Designing a minibinder against a DUF86 domain-containing protein

The binder covers a mostly helical surface of a DUF86 domain-containing protein from Micrococcales, where nonpolar side chains lie among arginines and acidic residues.

The target sequence is: MRPESAAHLWDAAEAARTVHGFVADRTEAAFMADLMLRSAVERQLEILGEALNRLRNEDPETAARVPDLDRIVGMRNVIAHEYGDIDYAIVWAAVTRRVPTLLPVLQALLERAGSAPEVAEGSPVDRGPSS

The starting 93-residue minibinder is: GDYSPSGLSKKELKKLKKKARKLAPPMVYYWILDELDKGMSDKEINEDIAWFQEVYDHYKDDDDRPKAKKNSKKNLNSLLQIRAEREALRAAQ

Backbone model:
């Protein structure tokens, strides 16, 4: 995994964790009534969607392992283009039903990147896999 | 390459995108924009329809949120129309 892919995954995971925390103890009614909360969620979804969009463009093989990537990026496109008339029913559905399934996948990809000893700095101690 | 997940040519995809911009509310159009640019596979459009169906089902009996009820129905119907246009273009090949 390239360093820039790991950075995008890290940005995405941080945004996903943050937005999950914002809504974890809130009802839909409380979310709809709280402008400050909705604004904070929007910002984190923009960050999440931008990070995933960059990952998709720069490392499509890694991006293919991220579920719902195109839909999260789609929601970011909506937020970026729909000033002041966002359909928060869709935002609520995404942050409560899709983002929680996304977060463990992002974390697992980051853990594989952090624990992968495939750096070519080491000596080739491989004596030939066949005799 | 030139391969599209939908089996549509680049010319047909441009035509579908133009139709989608007319048919869809901006919410739906921007939701599917990257898929339209990539070729919008059967999996993608059907999963989008399933997602917007789920949102509609959540609000269809919510008398306290009539705007969400109406918008969710409109959003779903526009995707059904876009799928029909996509199939019409495929059938014309």
């Amino acid at each position: 995994m390239r360093p820039e892919s790991a950075a995008h995954l890290w940005d995405a995971a941080e945004a996903a964790r943050t937005v999950h925390g914002f809504v974890a103890d809130r009802t839909e009614a409380a979310f709809m009534a709280d402008l400050m909360l909705r604004s904070a969620v929007e910002r984190q979804l923009e960050i999440l969607g931008e990070a995933l969009n960059r990952l998709r463009n720069e490392d499509p093989e890694t991006a293919a392992r991220v579920p719902d990537l195109d839909r999260i990026v789609g929601m970011r496109n909506v937020i970026a283009h729909e000033y002041g008339d966002i359909d928060y029913a869709i935002v609520w559905a995404a942050v409560t039903r899709r983002v929680p399934t996304l977060l463990p996948v992002l974390q697992a990809l980051l853990e594989r990147a952090g624990s992968a000893p495939e750096v070519a700095e080491g000596s080739p101690v491989d004596r030939g896999p066949s005799s | 390459g030139d391969y599209s997940p939908s089996g549509l040519s680049k010319k047909e995809l441009k035509k579908l995108k133009k139709k989608a911009r007319k048919l869809a509310p901006p919410m739906v159009y921007y939701w599917i924009l990257d898929e339209l640019d990539k070729g919008m596979s059967d999996k993608e459009i059907n999963e989008d329809i399933a997602w917007f169906q789920e949102v509609y089902d959540h609000y269809k009996d919510d008398d306290d949120r009539p705007k969400a009820k109406k918008n969710s129905k409109k959003n779903l119907n526009s995707l059904l129309q876009i799928r029909a246009e996509r199939e019409a273009l495929r059938a014309a090949q």

All structures and outcomes here are computed, and none has been confirmed by experiment. Each mutant is made from and compared with the reference, the best design up to that point.

What happens when binder substitutions Met27Glu and Glu54Val come together? They are predicted to diminish binding greatly. In the reference, Met27 in helix 2 rests against target Val78, Asp87 and Ile90, while Glu54 in helix 3 forms salt bridges with target Arg97 and Arg98. The mutant cannot be placed reliably, and either change could be responsible.

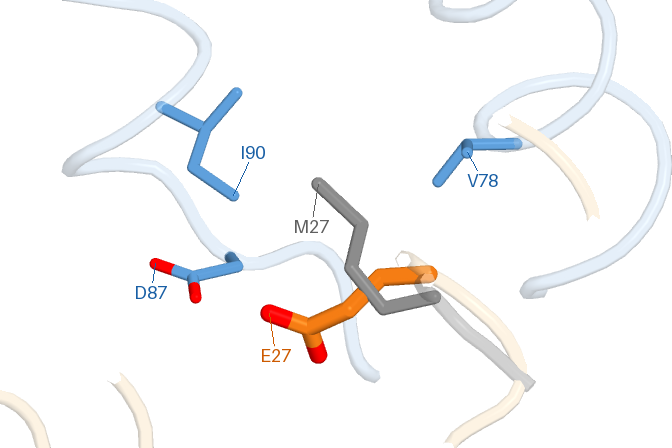
Met27Glu on the earlier pose, with the old side chain gray, the new one orange and target Val78, Asp87 and Ile90 blue. Each close-up shows one of several predicted models, with close polar atoms joined by dashes; the discussion ignores those that don't recur across predictions.

How does Phe52Arg in helix 3 fare? It is predicted to diminish binding sharply. Phe52 lies against target Ile90, and with arginine no dependable binding arrangement emerges. A charge probably suits this nonpolar spot poorly.

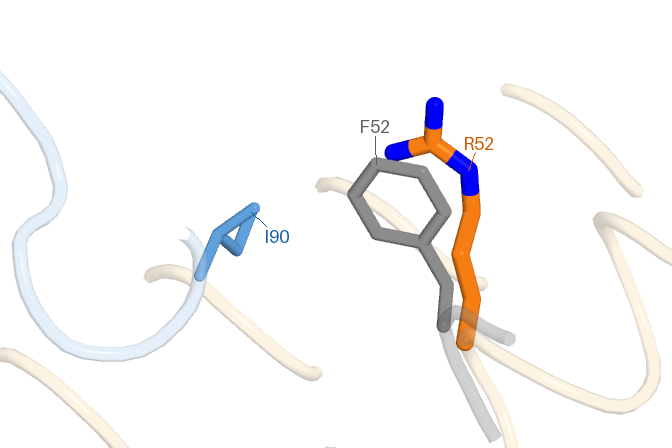
Phe52Arg on the earlier pose, beside target Ile90.

What does Glu44Asp do in helix 3? It is predicted to boost binding, and this mutant becomes the reference. The shorter acid remains near the like charge of target Asp70 but gains a salt bridge to target Arg71, a plausible source of the improvement.

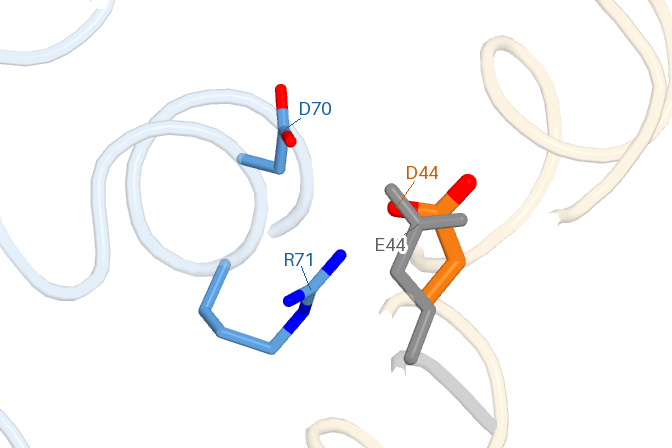
Glu44Asp with target Asp70 and Arg71.

What about Val55Gln in the same helix? This substitution is predicted to diminish binding and is set aside. Valine only grazes target Ile90 and Ala93, whereas glutamine hydrogen-bonds to target Arg97. However, binder Trp51 loses its packing against target Asp68 and Arg71, which may outweigh the new bond.

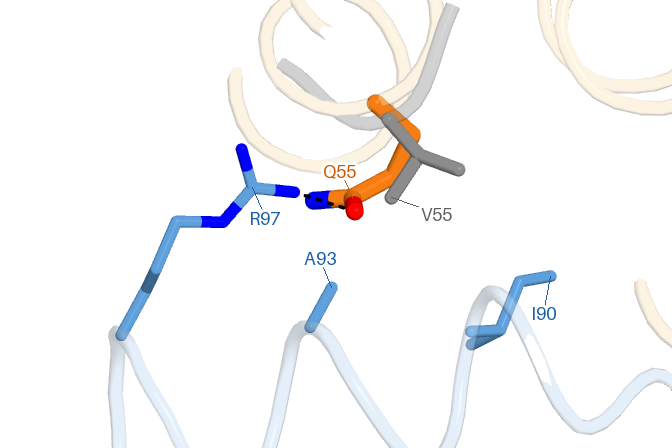
Val55Gln with target Ile90, Ala93 and Arg97.

Does Met40Leu, in a binder loop, make a difference? Predicted binding is essentially unchanged, so the reference stays. Neither side chain keeps up any contact with the target.

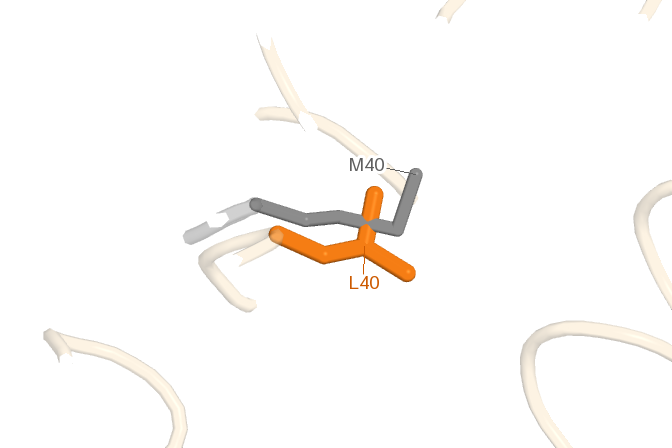
Met40Leu, with no target residue close enough to show.

And if Asp34Arg in helix 2 accompanies Met40Leu? The pair is predicted to boost binding, and both are carried forward. Asp34 has a salt bridge to target Arg56 and a hydrogen bond to target Asn77. Arg34 instead packs against target Arg56 and Asp70, while Leu40 stays clear of the interface and binder Met27 gains contact with target Met75. Since Met40Leu alone changes little, arginine probably supplies the gain, its longer reach perhaps offsetting repulsion from Arg56.

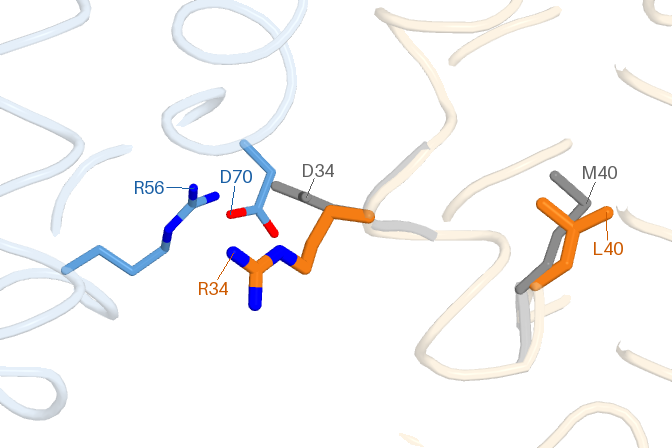
Asp34Arg and Met40Leu with target Arg56 and Asp70, the old binder overlaid on the new pose.

What follows from Tyr30Asn in helix 2? It is predicted to diminish binding severely. The tyrosine covers target Gly74 and Val78, but asparagine makes no lasting contact, probably being too short and polar to replace the ring.

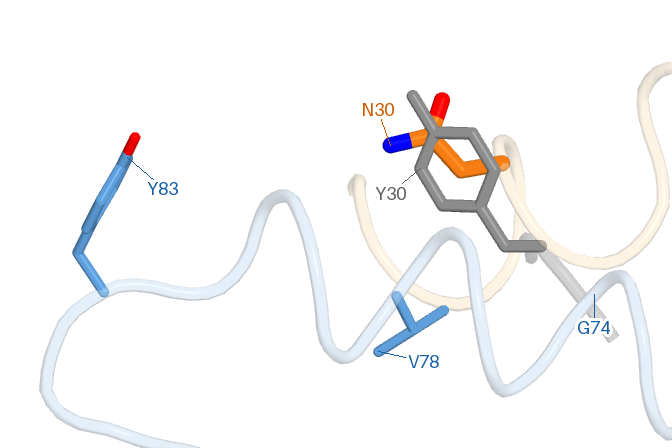
Tyr30Asn with target Gly74, Val78 and Tyr83.

How does Val55Gln behave in the current reference? Here it is predicted to boost binding, and it is kept. Glutamine packs against target Ala93, which valine only brushes. Binder Met27 also gains target Val91, and binder Trp31 gains target Ala94 and Arg98. The reversal suggests that, with Arg34 and Leu40 present, the interface accommodates glutamine differently.

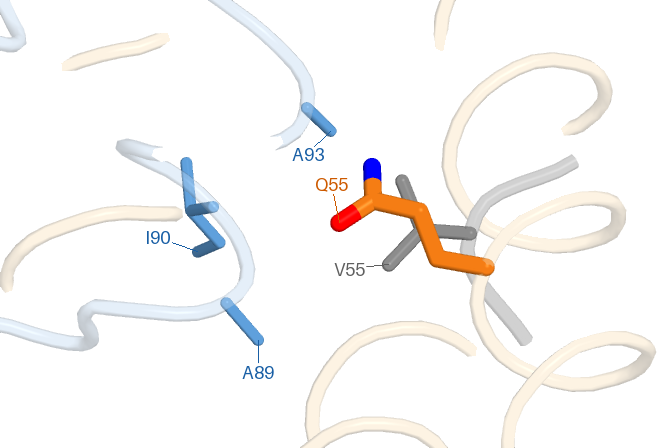
Val55Gln with target Ala89, Ile90 and Ala93.

What is the effect of Tyr30Arg? The change is predicted to diminish binding greatly. Arginine still reaches target Gly74 and Val78, though binder Met27 loses target Val91 and binder Trp51 loses target Arg97. Taken with the asparagine result, this suggests that the site favors an aromatic ring, and that reach alone is insufficient.

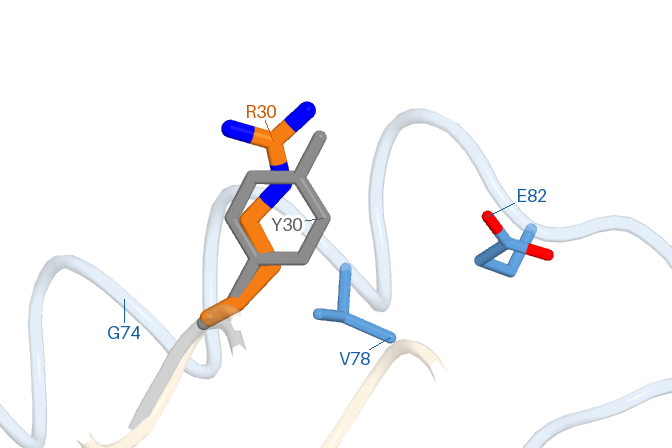
Tyr30Arg with target Gly74, Val78 and Glu82.

Where does Glu35His in helix 2 lead? It is predicted to diminish binding. Packing against target Arg71 replaces a salt bridge to it, and binder Trp31 exchanges target Arg98 for Ile90.

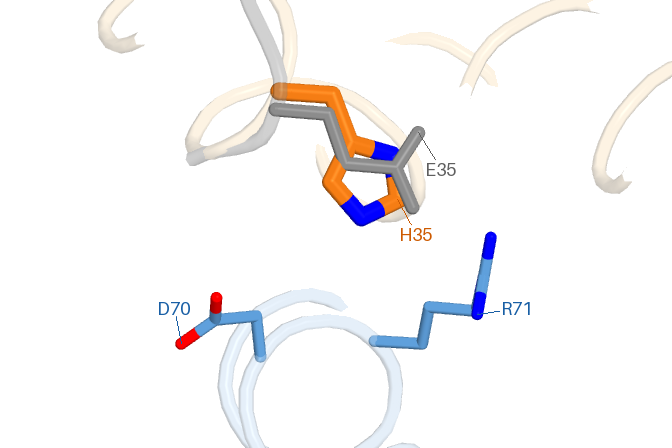
Glu35His with target Asp70 and Arg71.

And Glu35Ala at the same position? Predicted binding holds about level, and the reference keeps Glu35. Alanine gives up the bridge to target Arg71 and makes no stable contact of its own. The bridge thus seems dispensable, so histidine's penalty more likely comes from fitting in its ring.

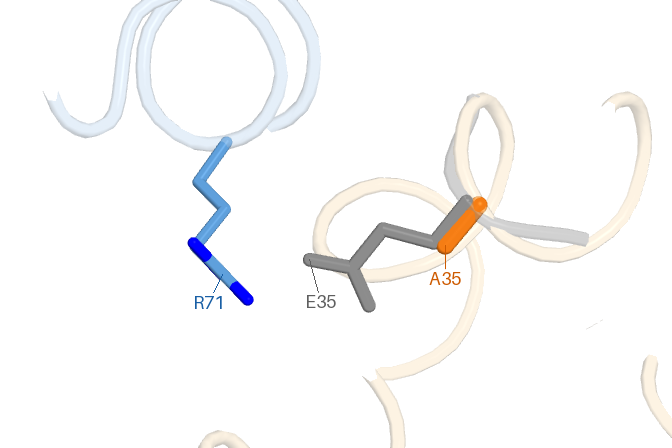
Glu35Ala with target Arg71.

What comes of Tyr59Phe in helix 3? Removing the hydroxyl is predicted to diminish binding sharply. The ring still meets target Ala89, but both the hydrogen bond and the packing with target Glu28 disappear. That polar link probably helps anchor the helix.

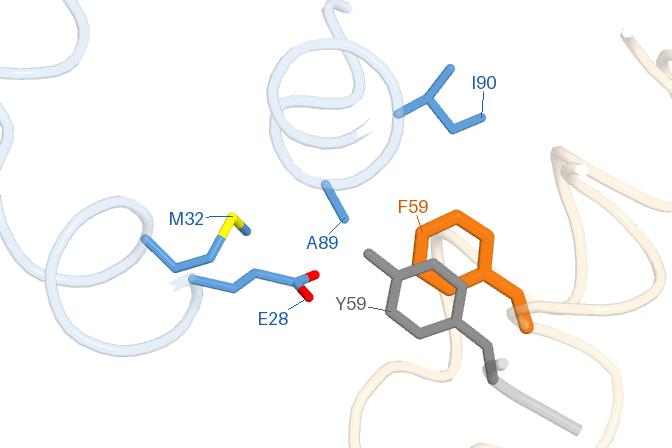
Tyr59Phe with target Glu28, Met32, Ala89 and Ile90.

How does Asn75His in helix 4 compare? It is predicted to diminish binding by a wide margin. Histidine touches target Asp87 without asparagine's hydrogen bond to it, and binder Met27 and Trp31 lose some packing. The bulkier ring may be unable to align a donor with the acid.

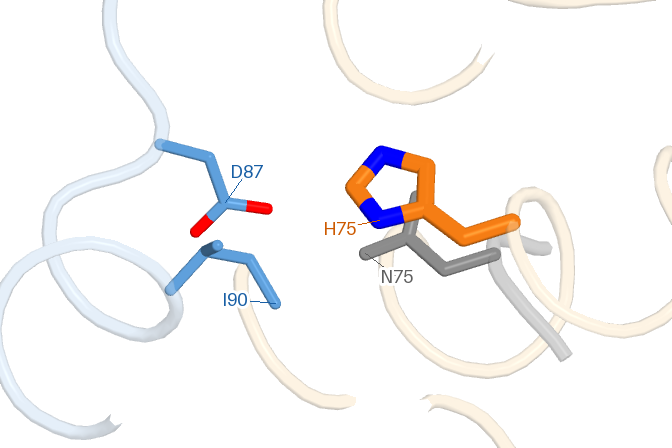
Asn75His with target Asp87 and Ile90.

What does Asp48Phe bring to helix 3? It is predicted to diminish binding severely. Asp48 forms a salt bridge with target Arg71, and the mutant has no trustworthy placement on the target. Lost charge, added bulk or both could explain this.

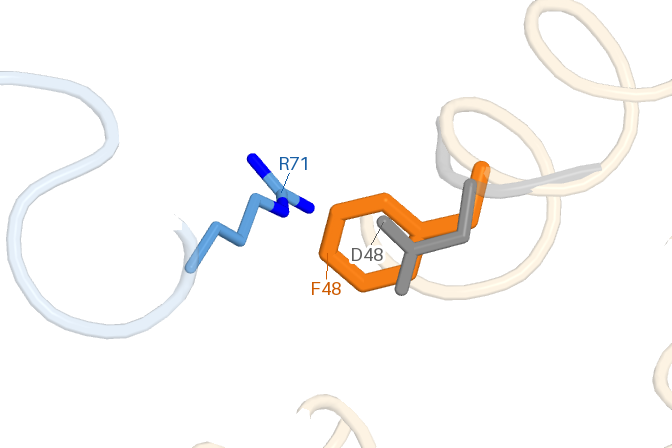
Asp48Phe on the earlier pose, beside target Arg71.

What if Asp48Leu is paired with Glu54Gly? Together they are predicted to diminish binding greatly. Their respective salt bridges to target Arg71 and Arg97 vanish, neither new residue holds a contact, and the binder sits differently. This fits a need for an acid at position 48, but the glycine, which can also loosen a helix, may share the blame.

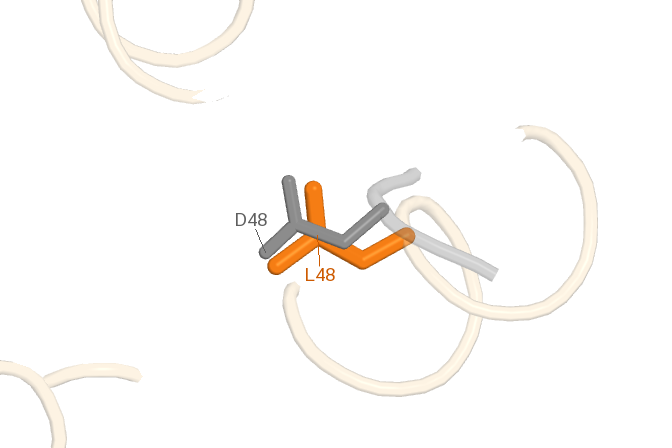
Asp48Leu, with the old binder overlaid on the new pose and no target residue near enough to show.

Does Ala68Glu in helix 4 matter? It leaves predicted binding much the same and is not kept. Alanine skims target Ala89, and glutamate only skims target Met32 and Ala89, consistent with a peripheral position.

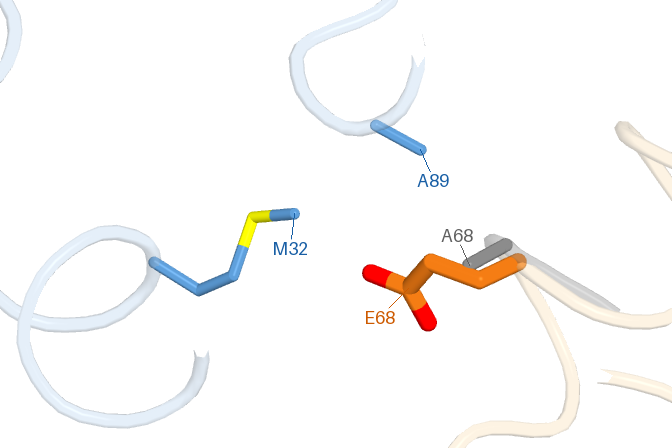
Ala68Glu with target Met32 and Ala89.

How do Asp44Leu and Glu47Asp act together in helix 3? The combination is predicted to diminish binding sharply. Position 44 has only glancing contact with target Arg71 before and after, while the shortened acid at 47 loses its salt bridge to that arginine. Lost reach is a plausible cause, although neither substitution is tested alone.

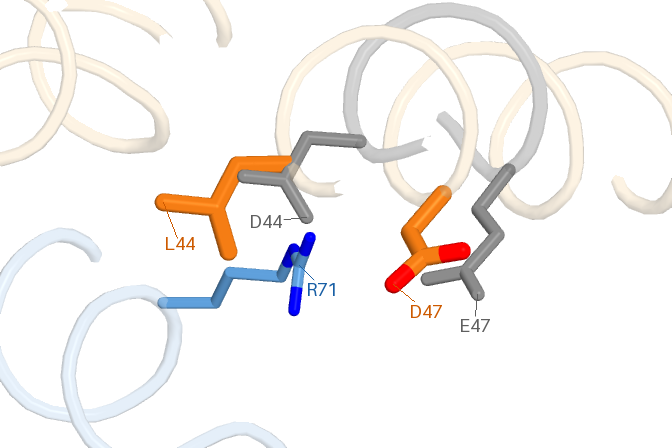
Glu47Asp and Asp44Leu with target Arg71.

What results from Trp31Phe in helix 2? The smaller ring is predicted to diminish binding greatly. Tryptophan spans target Arg71, Met75, Ala94 and Arg98, whereas phenylalanine retains only Arg71, apparently lacking the breadth to cover the site.

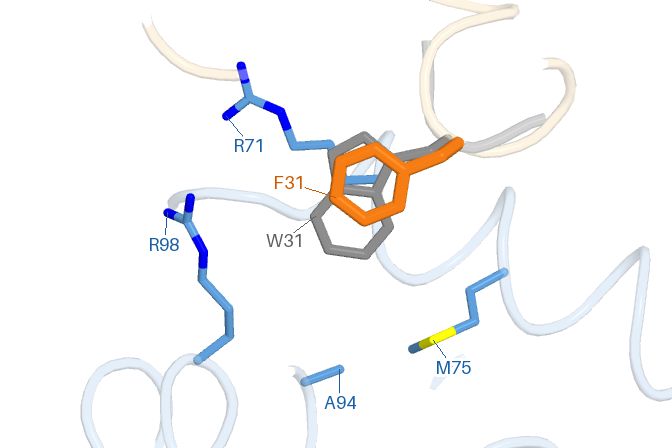
Trp31Phe with target Arg71, Met75, Ala94 and Arg98.

The best design overall carries Asp34Arg, Met40Leu, Glu44Asp and Val55Gln, which together are predicted to boost binding greatly over the start. Its sequence is: GDYSPSGLSKKELKKLKKKARKLAPPMVYYWILRELDKGLSDKDINEDIAWFQEQYDHYKDDDDRPKAKKNSKKNLNSLLQIRAEREALRAAQ

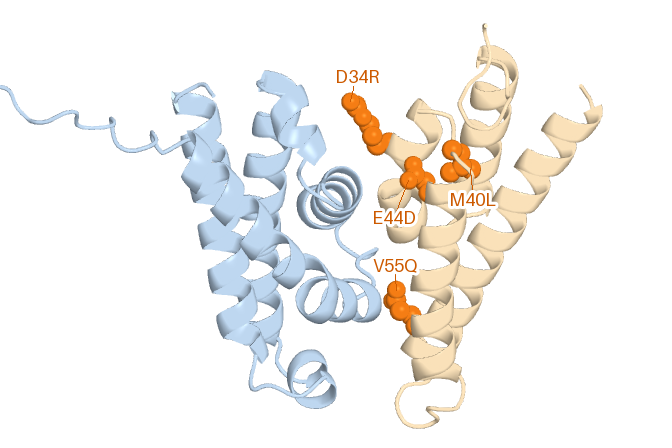
The final complex, with the target pale blue, the binder pale orange and side chains that differ from the start as orange spheres.

What does this target want from a binder? The predictions favor broad nonpolar contacts: binder Tyr30 over target Gly74 and Val78, binder Trp31 across target Met75 and Ala94, and binder Phe52 against target Ile90. Binder Met27 also packs widely, though it is never changed alone. Around these, they favor hydrogen bonds from binder Tyr59 to target Glu28 and from binder Asn75 to target Asp87, with acids at binder positions 44, 47 and 48 near target Arg71. Arginine appears to suit binder position 34, and glutamine helps at 55 once Arg34 and Leu40 are in place.

Binder positions 40 and 68 tolerate the changes tried, and 35 accepts alanine better than histidine. The predictions argue against shrinking the aromatic side chains or exchanging them for charged ones, removing the hydrogen bonds at 59 and 75, and stripping helix 3 of the acids that face the target's arginines.